Side-chain replacements in a minibinder for LptC

The starting design is an 89-residue minibinder modelled against LptC, a periplasmic protein of the lipopolysaccharide export transporter, from unclassified Ignavibacteria. All structures and binding effects here are computed rather than measured, and may be mistaken.

Target sequence: MNYKNFLFVFLSLFISDCNKESTTEPTDALPAIDLLVGNQYLFNYGEFSGIVYFDWFMTTHILRDTIIEENKYFIFSSGEIARTTSTTVFLWNGYTDIIWYRFDVELGDDIIYFGKQLKVTSITTDAVFVSTQKIISASNADFTPDTTITIRYATKFGILSTSKMISDKRWGSRLEGAKINSIKYGNYFP

Starting binder: DLVERVKRVVRRRLARRLEEESEPIGARVSIEKVEIVEEDGKRIVVVSLVFRPPDDPDDPEDLPGGPLHEAILDYDNVVAALEAEEEEE

Structure prediction before any mutation:
């Protein structure tokens, strides 16, 4: 009866076909971090106790990928077996998938980091090296002042820093540079 | 004998810290060697180490150890830290 309704149905079908004809359908959910075989991460690790400071540098890298329970994981040289979705980075601990850290959070949210409850204390958009990223900080300092864990992590790069404090002793790590998809950031690796 | 003391302290401290960082993910670490290398008039401590990723707890260790890693320390900084600890007692 109504050719306008018929045309509308055709146009809807044509629009669907145009969507099929456009470039590869974009992933609505880009990975939260860039995991690629060959990525490298230069960290500085430090220990501080009173006036004594002791630090070292170590480069970790992604050695290979593998399939575990139908998900693609990346194996780090330091032993992490990790995968990412658009919101969450998971670790495989040898028998199950656990949440390492996640980006779908709000200020004040609780998160679990290796069995410890932390609270999101900061969400910003700022430069990591020269690349603008979403940066999240979480800590338990407000409710465990004698034993504090703080982490900072960012889209693309992952962990930026960790800090743990027990009494007057503090240790942690800081990302000094990275090589991601052959692009070097921060301090370059030799 | 300072050199040998530096090597022992570095080995002990790195082993402790690296084991603590590896335990939550189920990975293991072993230190293969500690060397002191002089390069361009500067001494560095090079720690060679290997990580093993987590295995299935019901399956024998079937993943090989990873490649050799190097952790790098400034020798003079290590000596300074040792001297500061001795003054603290």
């Amino acid at each position: 009866m109504n050719y306008k309704n018929f045309l509308f149905v055709f146009l809807s079908l044509f629009i669907s076909d145009c969507n099929k004809e456009s470039t590869t359908e974009p992933t609505d959910a880009l990975p939260a971090i860039d995991l690629l075989v060959g990525n490298q991460y230069l960290f500085n690790y430090g220990e501080f106790s009173g006036i004594v400071y002791f630090d070292w540098f170590m480069t970790t890298h992604i050695l290979r990928d593998t399939i575990i329970e139908e998900n693609k994981y990346f194996i780090f040289s330091s032993g992490e077996i990790a995968r990412t979705t658009s919101t969450t980075v998971f670790l495989w601990n040898g028998y199950t998938d656990i949440i390492w850290y996640r980006f779908d959070v709000e200020l004040g949210d609780d998160i679990i980091y290796f069995g410890k409850q932390l609270k999101v204390t900061s969400i910003t958009t700022d430069a990591v090296f020269v690349s603008t990223q979403k940066i999240i900080s979480a800590s338990n300092a407000d409710f465990t002042p004698d034993t504090t864990i703080t982490i900072r992590y960012a889209t693309k790069f992952g962990i930026l820093s960790t800090s743990k404090m027990i009494s007057d002793k503090r240790w942690g790590s800081r990302l000094e540079g990275a090589k991601i998809n052959s692009i070097k950031y921060g301090n370059y690796f030799p | 004998d300072l050199v040998e003391r530096v090597k022992r302290v570095v080995r002990r401290r790195l082993a402790r810290r690296l084991e603590e960082e590896s335990e939550p993910i189920g990975a293991r670490v072993s230190i293969e060697k500690v060397e002191i290398v002089e390069e361009d008039g500067k001494r560095i401590v090079v720690v060679s180490l290997v990580f093993r990723p987590p295995d299935d707890p019901d399956d024998p260790e079937d993943l090989p150890g990873g490649p050799l890693h190097e952790a790098i320390l400034d020798y003079d900084n290590v000596v300074a830290a040792l001297e500061a600890e001795e003054e603290e007692e």

The binder's first helix lies across the target's Phe54, Trp56 and Trp171, and its third strand forms a backbone hydrogen bond with target Phe57. The end of that helix, the second strand and nearby loops cover the target from Ser77 to Ile81. Replacements are always in the binder, and each mutant is made from the running best, initially this design.

1. Q: What is the predicted binding consequence of Arg13Pro/Phe51Tyr/Pro54Ala/Glu85Gln? A: Greatly reduced binding. No reliable pose emerges, so only the old contacts are known: Arg13 rests on target Phe54, Phe51 on target Met58, Ser77 and Ser78, and Pro54 on target Ile81 and Asn93. Proline may disrupt the first helix, but no replacement is tested alone.

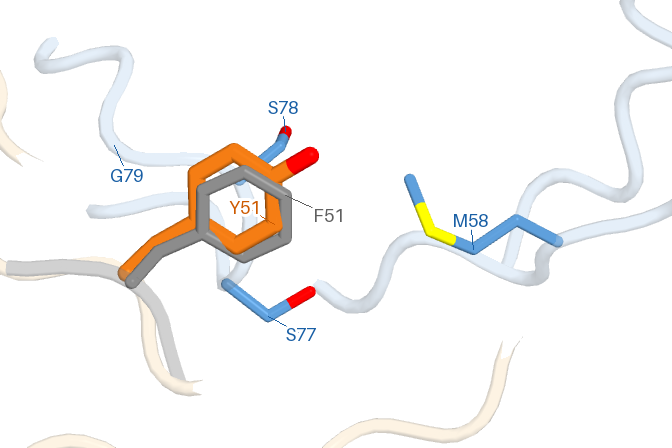
Phe51Tyr near target Met58, Ser77, Ser78 and Gly79, with the old side chain gray, the new one orange and target residues blue. Each close-up shows one of several predicted models, with close polar atoms joined by dashes; a bond that most other predictions lack is treated as absent in the text.

2. Q: Would Val10Gly/Ala27Ile be expected to bind better or worse than the running best? A: Far worse. Ile27 reaches target Glu80 as well as Gly79, but Gly10 gives up valine's contact with target Phe54, and binder Leu14 leaves that ring too. Glycine may both uncover this aromatic patch and loosen the helix.

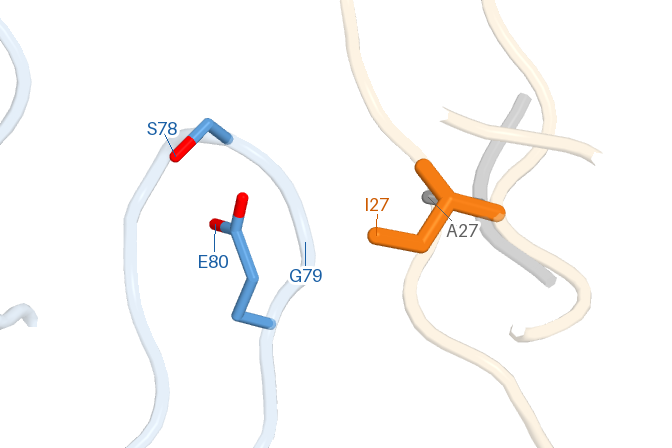
Ala27Ile beside target Ser78, Gly79 and Glu80.

3. Q: How does Leu14Ile/His69Asn compare with the running best in predicted affinity? A: It outperforms it, and both replacements are carried forward. Asn69 keeps histidine's hydrogen bond to target Ser77 and adds another to that residue's backbone, as suits a compact amide that can both donate and accept. Ile14 holds target Trp56 but loses Phe54. The added bond is a plausible, though not isolated, source of the gain.

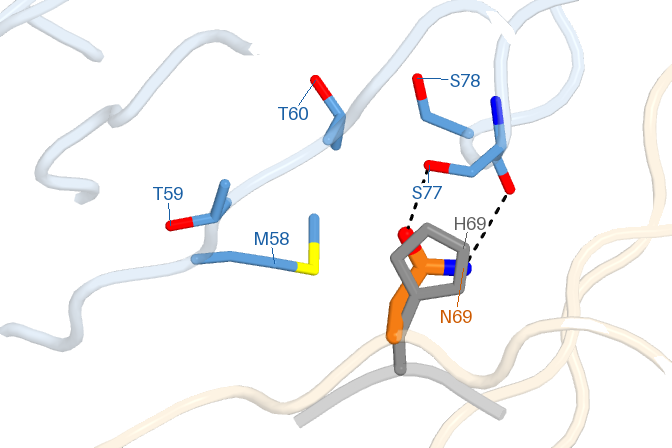
His69Asn with target Met58, Thr59, Thr60, Ser77 and Ser78.

4. Q: Is Arg13Lys/Phe51Leu predicted to bind more tightly than the running best? A: No, much less tightly. Lys13 stays on target Phe54 and gains a salt bridge to target Glu47. Leu51, however, only grazes target Gly79, whereas phenylalanine covers Met58, Ser77 and Ser78. That lost packing may outweigh the new charge pair.

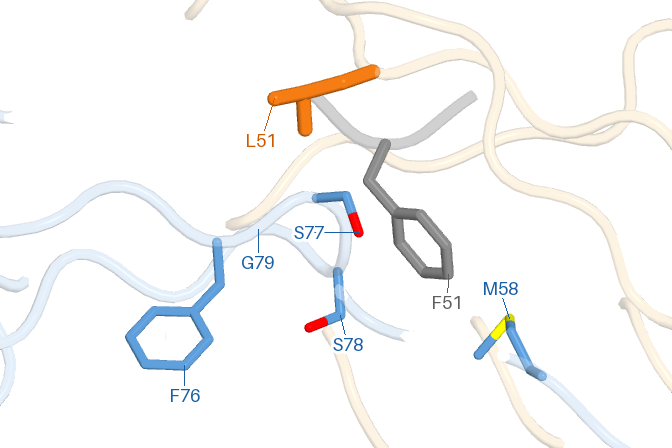
Phe51Leu among target Met58, Phe76, Ser77, Ser78 and Gly79.

5. Q: Would Asn69Gly/Ile72Thr strengthen the binder's modelled grip? A: No, it weakens the grip greatly. Thr72 preserves the backbone bond to target Phe57, but Gly69 loses all of asparagine's hydrogen bonding and packing at target Ser77. Removing this polar anchor is the likelier cause.

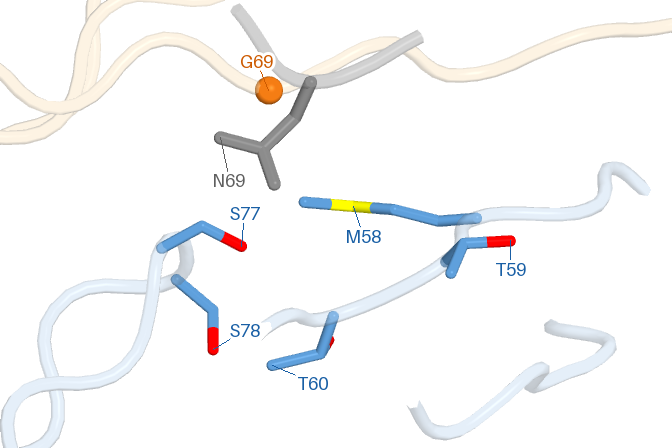
Asn69Gly near target Met58, Thr59, Thr60, Ser77 and Ser78.

6. Q: Does Leu49Val/Pro54Ser/Glu70Leu/Ile72Met leave the target more firmly bound in the prediction? A: No, far less firmly, and the complex cannot be placed with confidence. In the running best, Pro54 lies against target Ile81 and Asn93, Ile72 pairs with target Phe57, and Leu49 and Glu70 make only glancing contacts. Serine may relax a loop that proline holds in shape, though any of the four could contribute.

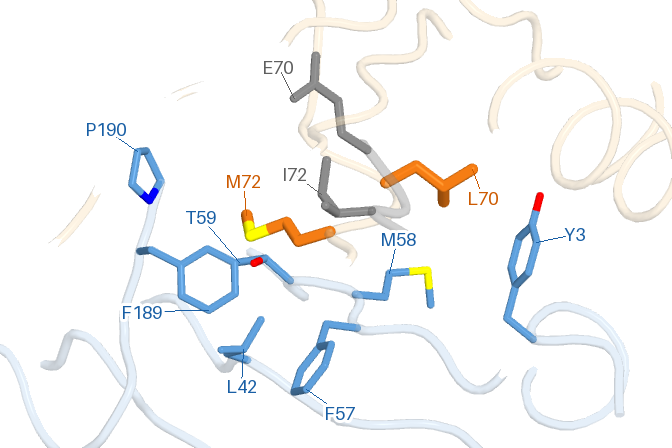
Ile72Met and Glu70Leu near target Leu42, Phe57, Met58, Thr59 and Phe189.

7. Q: What does Ile25Leu/Leu73Phe do to predicted binding? A: It reduces binding sharply, leaving no dependable pose. Ile25 originally fits against target Gly79, Glu80, Leu91 and Phe114, and Leu73 against target Phe54 and Trp56. Both replacements stay hydrophobic, which suggests that shape or size matters in at least one spot.

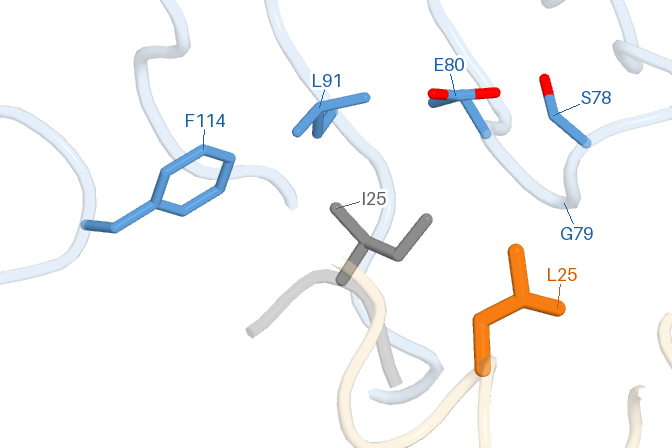
Ile25Leu, laid onto the earlier design's pose, with target Gly79, Glu80, Leu91 and Phe114.

8. Q: Is Arg13Lys/Arg17Gln/Phe51Ile/Ile72Val predicted to bind better or worse than the running best? A: Better, and all four are carried forward. Gln17 retains arginine's packing on target Trp56 and Trp171, adds Tyr45, and hydrogen-bonds to the backbone of target Gly172; a neutral amide seems to suit this aromatic niche. Lys13 forms a salt bridge with target Glu47 as binder Arg16 loses its own, and binder Glu20 gains bonds to target Lys164 and Trp171. Val72 keeps the strand pairing. Ile51 retains only target Ser78, so an aromatic ring is not essential there. The credit cannot be divided among the four.

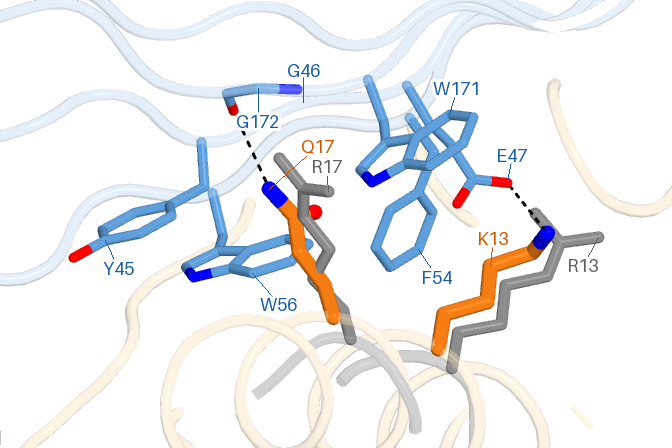
Arg17Gln and Arg13Lys with target Tyr45, Glu47, Phe54, Trp56, Trp171 and Gly172.

9. Q: How does the computed affinity of Ala27Ser/Pro53Val/Ala71Pro/Glu85Phe compare with that of the running best? A: It falls far short. Val53 keeps proline's contacts with target Gly79 and Ile81, and Phe85 adds target Phe54, but Pro71 trades target Trp56 for Met58. The pose shifts, and the first helix loses contacts with target Phe54, Trp171 and Phe114. Proline, lacking a backbone NH, may distort the pairing strand.

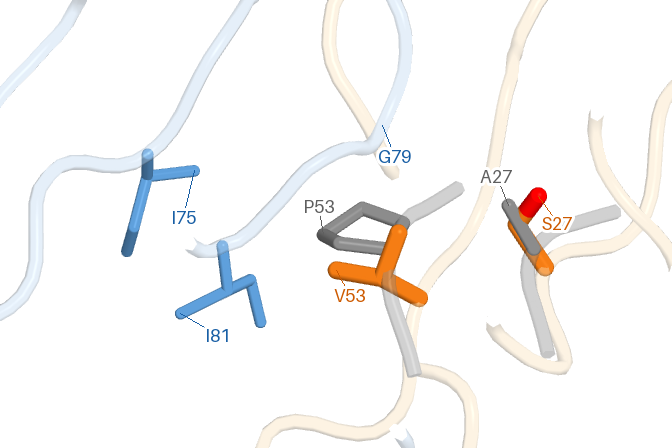
Pro53Val and Ala27Ser near target Ile75, Gly79 and Ile81.

10. Q: Should Ile25Asn/Leu63Asp/Asn69Asp/Glu85Arg bind more tightly, according to the prediction? A: No, far less tightly, with no trustworthy pose. Asn25 puts a polar group where isoleucine meets target Phe114, and Asp69 lacks the side-chain donor that asparagine can offer target Ser77. Either could be costly, though the other two replacements cannot be excluded.

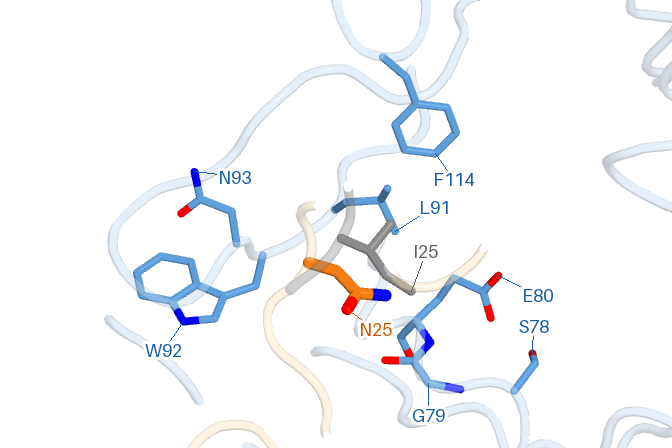
Ile25Asn near target Gly79, Glu80, Leu91, Trp92 and Phe114.

11. Q: Would Ile14Leu/Asp55Thr strengthen the predicted grip? A: No, binding stays roughly where it was, and the running best is retained. Leu14 regains target Phe54 alongside Trp56, while position 55 remains marginal, near target Gly94. Either hydrophobic isomer seems to serve at 14, which hints that Asn69 drove the gain in mutant 3.

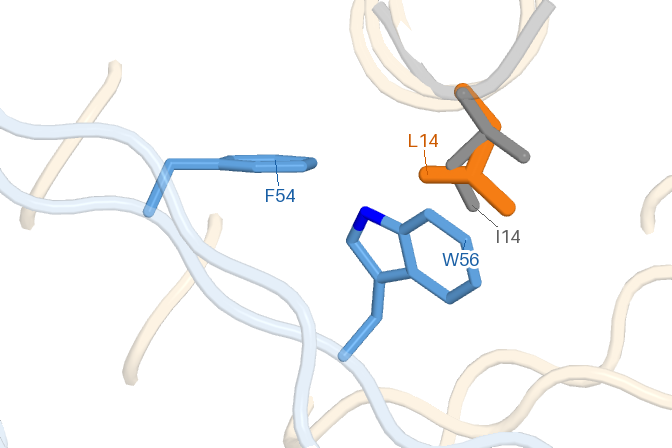
Ile14Leu beside target Phe54 and Trp56.

12. Q: Is the target expected to be held more firmly by Val10Tyr/Ala71Ser? A: No, much less firmly. Tyr10 fails to keep valine's contact with target Phe54, and Ser71 only brushes target Trp56, on which alanine sits. Binder Gln17 also loses target Tyr45 and Gly172. Tyrosine may be too bulky, or serine too polar, for this aromatic surface.

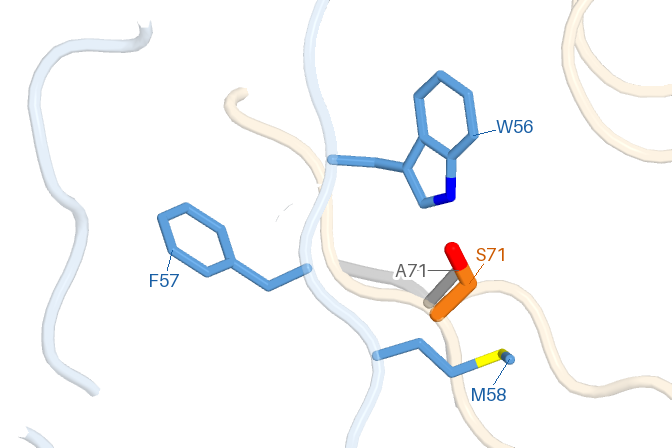
Ala71Ser beside target Trp56, Phe57 and Met58.

13. Q: How does Lys33Asp/Glu61Asn affect computed binding? A: Binding is essentially unaltered, and neither replacement is kept. Position 33 has no lasting target contact with either charge, and Asn61 gives up only a faint touch on target Arg64. Both appear to lie outside the working interface.

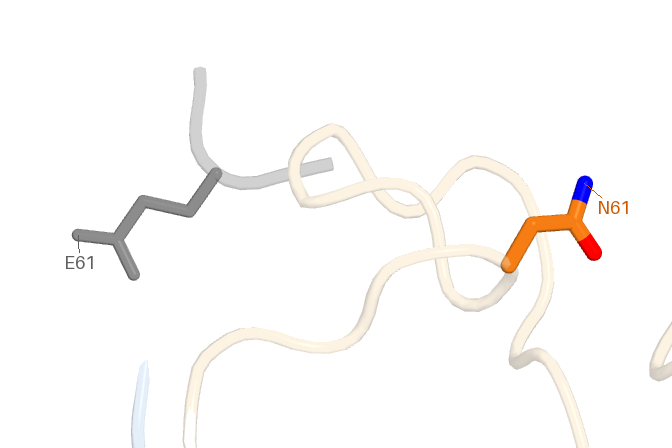
Glu61Asn, with the old binder laid onto the new pose and no target residue close enough to draw.

14. Q: Would Val9Phe/Asp62Ala be predicted to bind better or worse? A: Neither; about the same, so the running best stands. Phe9 makes a new contact with target Phe54, and Ala62 skims target Arg64, while binder Glu85 leaves target Val52. Further packing on an already well-covered ring may add little.

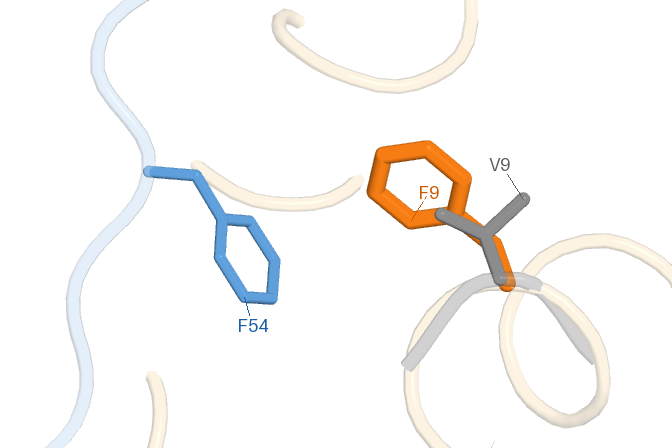
Val9Phe beside target Phe54.

15. Q: Where does Pro54Val/Pro67Gly/Glu70Ser/Ala81Pro stand against the running best in predicted affinity? A: It falls short. Val54 loses target Ile81 and Asn93, and Gly67 exchanges packing on target Leu63 and Ser77 for a backbone bond to Ser77. The pose moves, and binder Glu20 loses target Lys164 and Trp171. New backbone bonds from the loop to target Arg64 and Phe76 apparently do not compensate.

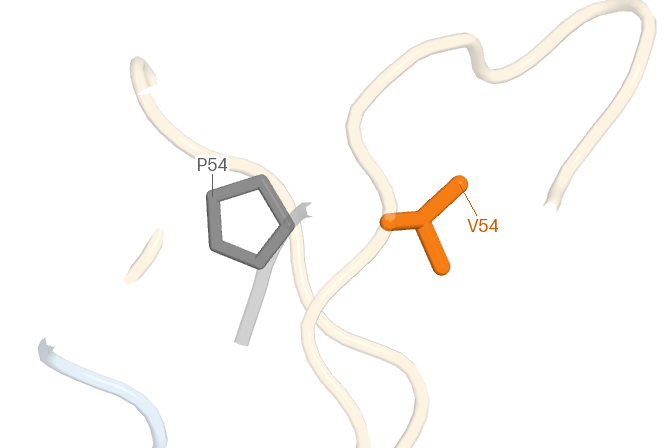
Pro54Val, with the old binder laid onto the new pose and no target residue near enough to show.

16. Q: Does Pro53Glu/Glu61Asp/Asn69Ser/Ala84Glu bind more tightly in the model? A: No, far less tightly. Glu53 abandons proline's packing on target Gly79 and Ile81. Ser69 still hydrogen-bonds to target Ser77 but misses its backbone, perhaps being too short. The binder shifts, and its Gln17 and Glu20 both leave target Trp171.

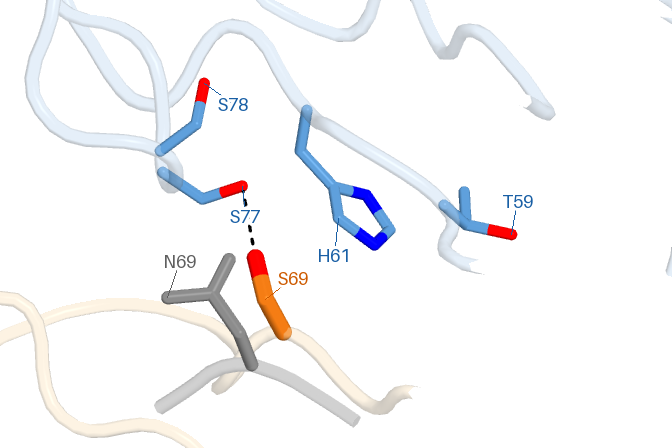
Asn69Ser near target Thr59, His61, Ser77 and Ser78, with the old binder laid onto the new pose.

17. Q: Would Pro53Leu/Pro54Asp/Glu61Ser/Glu70Arg be expected to strengthen the grip? A: No, it weakens the grip severely. Leu53 moves from target Gly79 and Ile81 to Ile75, and Asp54 loses the target altogether. Binder Val10 parts from target Phe54, and Gln17 from target Trp171 and Gly172. The paired prolines probably hold their loop against target Ile81, though neither is ever replaced alone.

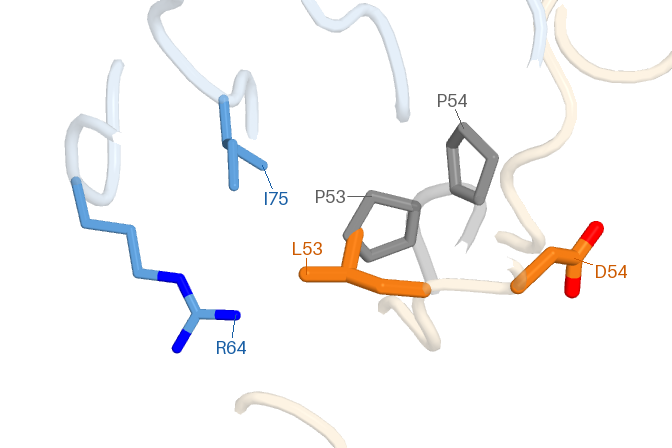
Pro53Leu and Pro54Asp with target Arg64 and Ile75, the old binder laid onto the new pose.

18. Q: Does Gln17Tyr/Leu49Lys leave the target more firmly bound, as computed? A: No, far less firmly. Tyr17 touches target Tyr45, Trp56 and Trp171 as glutamine does, but lacks the bond to Gly172, and binder Glu20 loses target Lys164 and Trp171. Lys49 still meets target Met58, now bringing a charge to a nonpolar neighbour. Either the ring's bulk or that charge could be responsible.

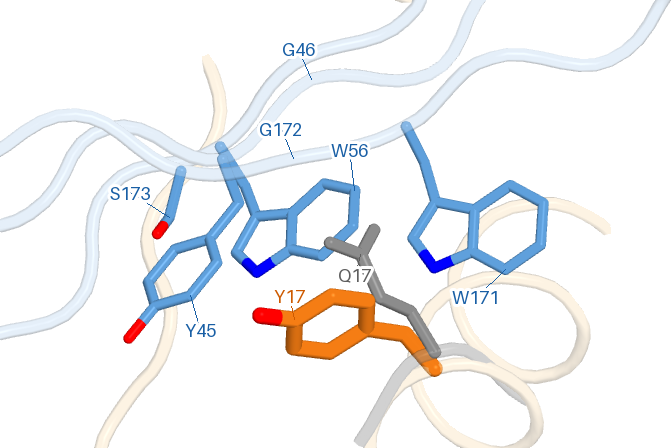
Gln17Tyr with target Tyr45, Gly46, Trp56, Trp171, Gly172 and Ser173.

The best design overall is mutant 8, which differs from the start by Arg13Lys/Leu14Ile/Arg17Gln/Phe51Ile/His69Asn/Ile72Val. It is predicted to bind far better than the starting design, with a confidently modelled interface.

Final binder: DLVERVKRVVRRKIARQLEEESEPIGARVSIEKVEIVEEDGKRIVVVSLVIRPPDDPDDPEDLPGGPLNEAVLDYDNVVAALEAEEEEE

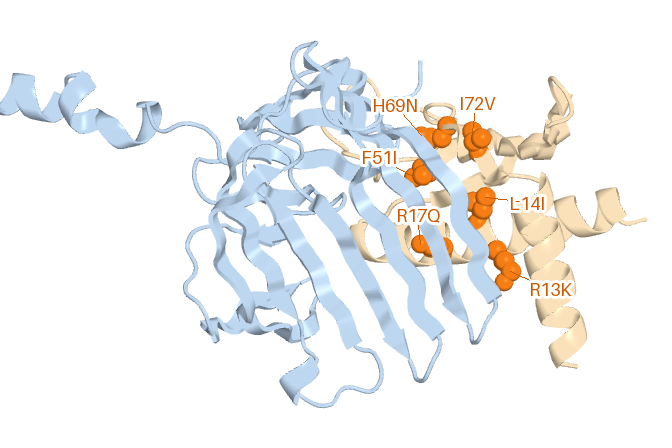
The final complex, with the target pale blue, the binder pale orange and side chains that differ from the start as orange spheres.

For this target, the predictions favor aliphatic cover over its Phe54 and Trp56: binder Val10, isoleucine or leucine at 14, Ala71, Leu73 and Val78. They favor binder amides that reach the target's backbone, Gln17 to Gly172 and Asn69 to Ser77, along with Lys13 facing target Glu47 and Glu20 facing target Lys164 and Trp171. The third strand should keep its pairing with target Phe57 through Val72, while binder Ile25, Ile51, Pro53 and Pro54 cover the target from Ser78 to Ile81.

Since every mutant combines replacements, the warnings are tentative. The predictions disfavor new prolines in the binder's helices or pairing strand, loss of the prolines at 53 and 54, glycine at 10 or 69, tyrosine at 10 or 17, and polar side chains at 25 or 71. Even isoleucine and leucine may not be interchangeable at 25 and 51.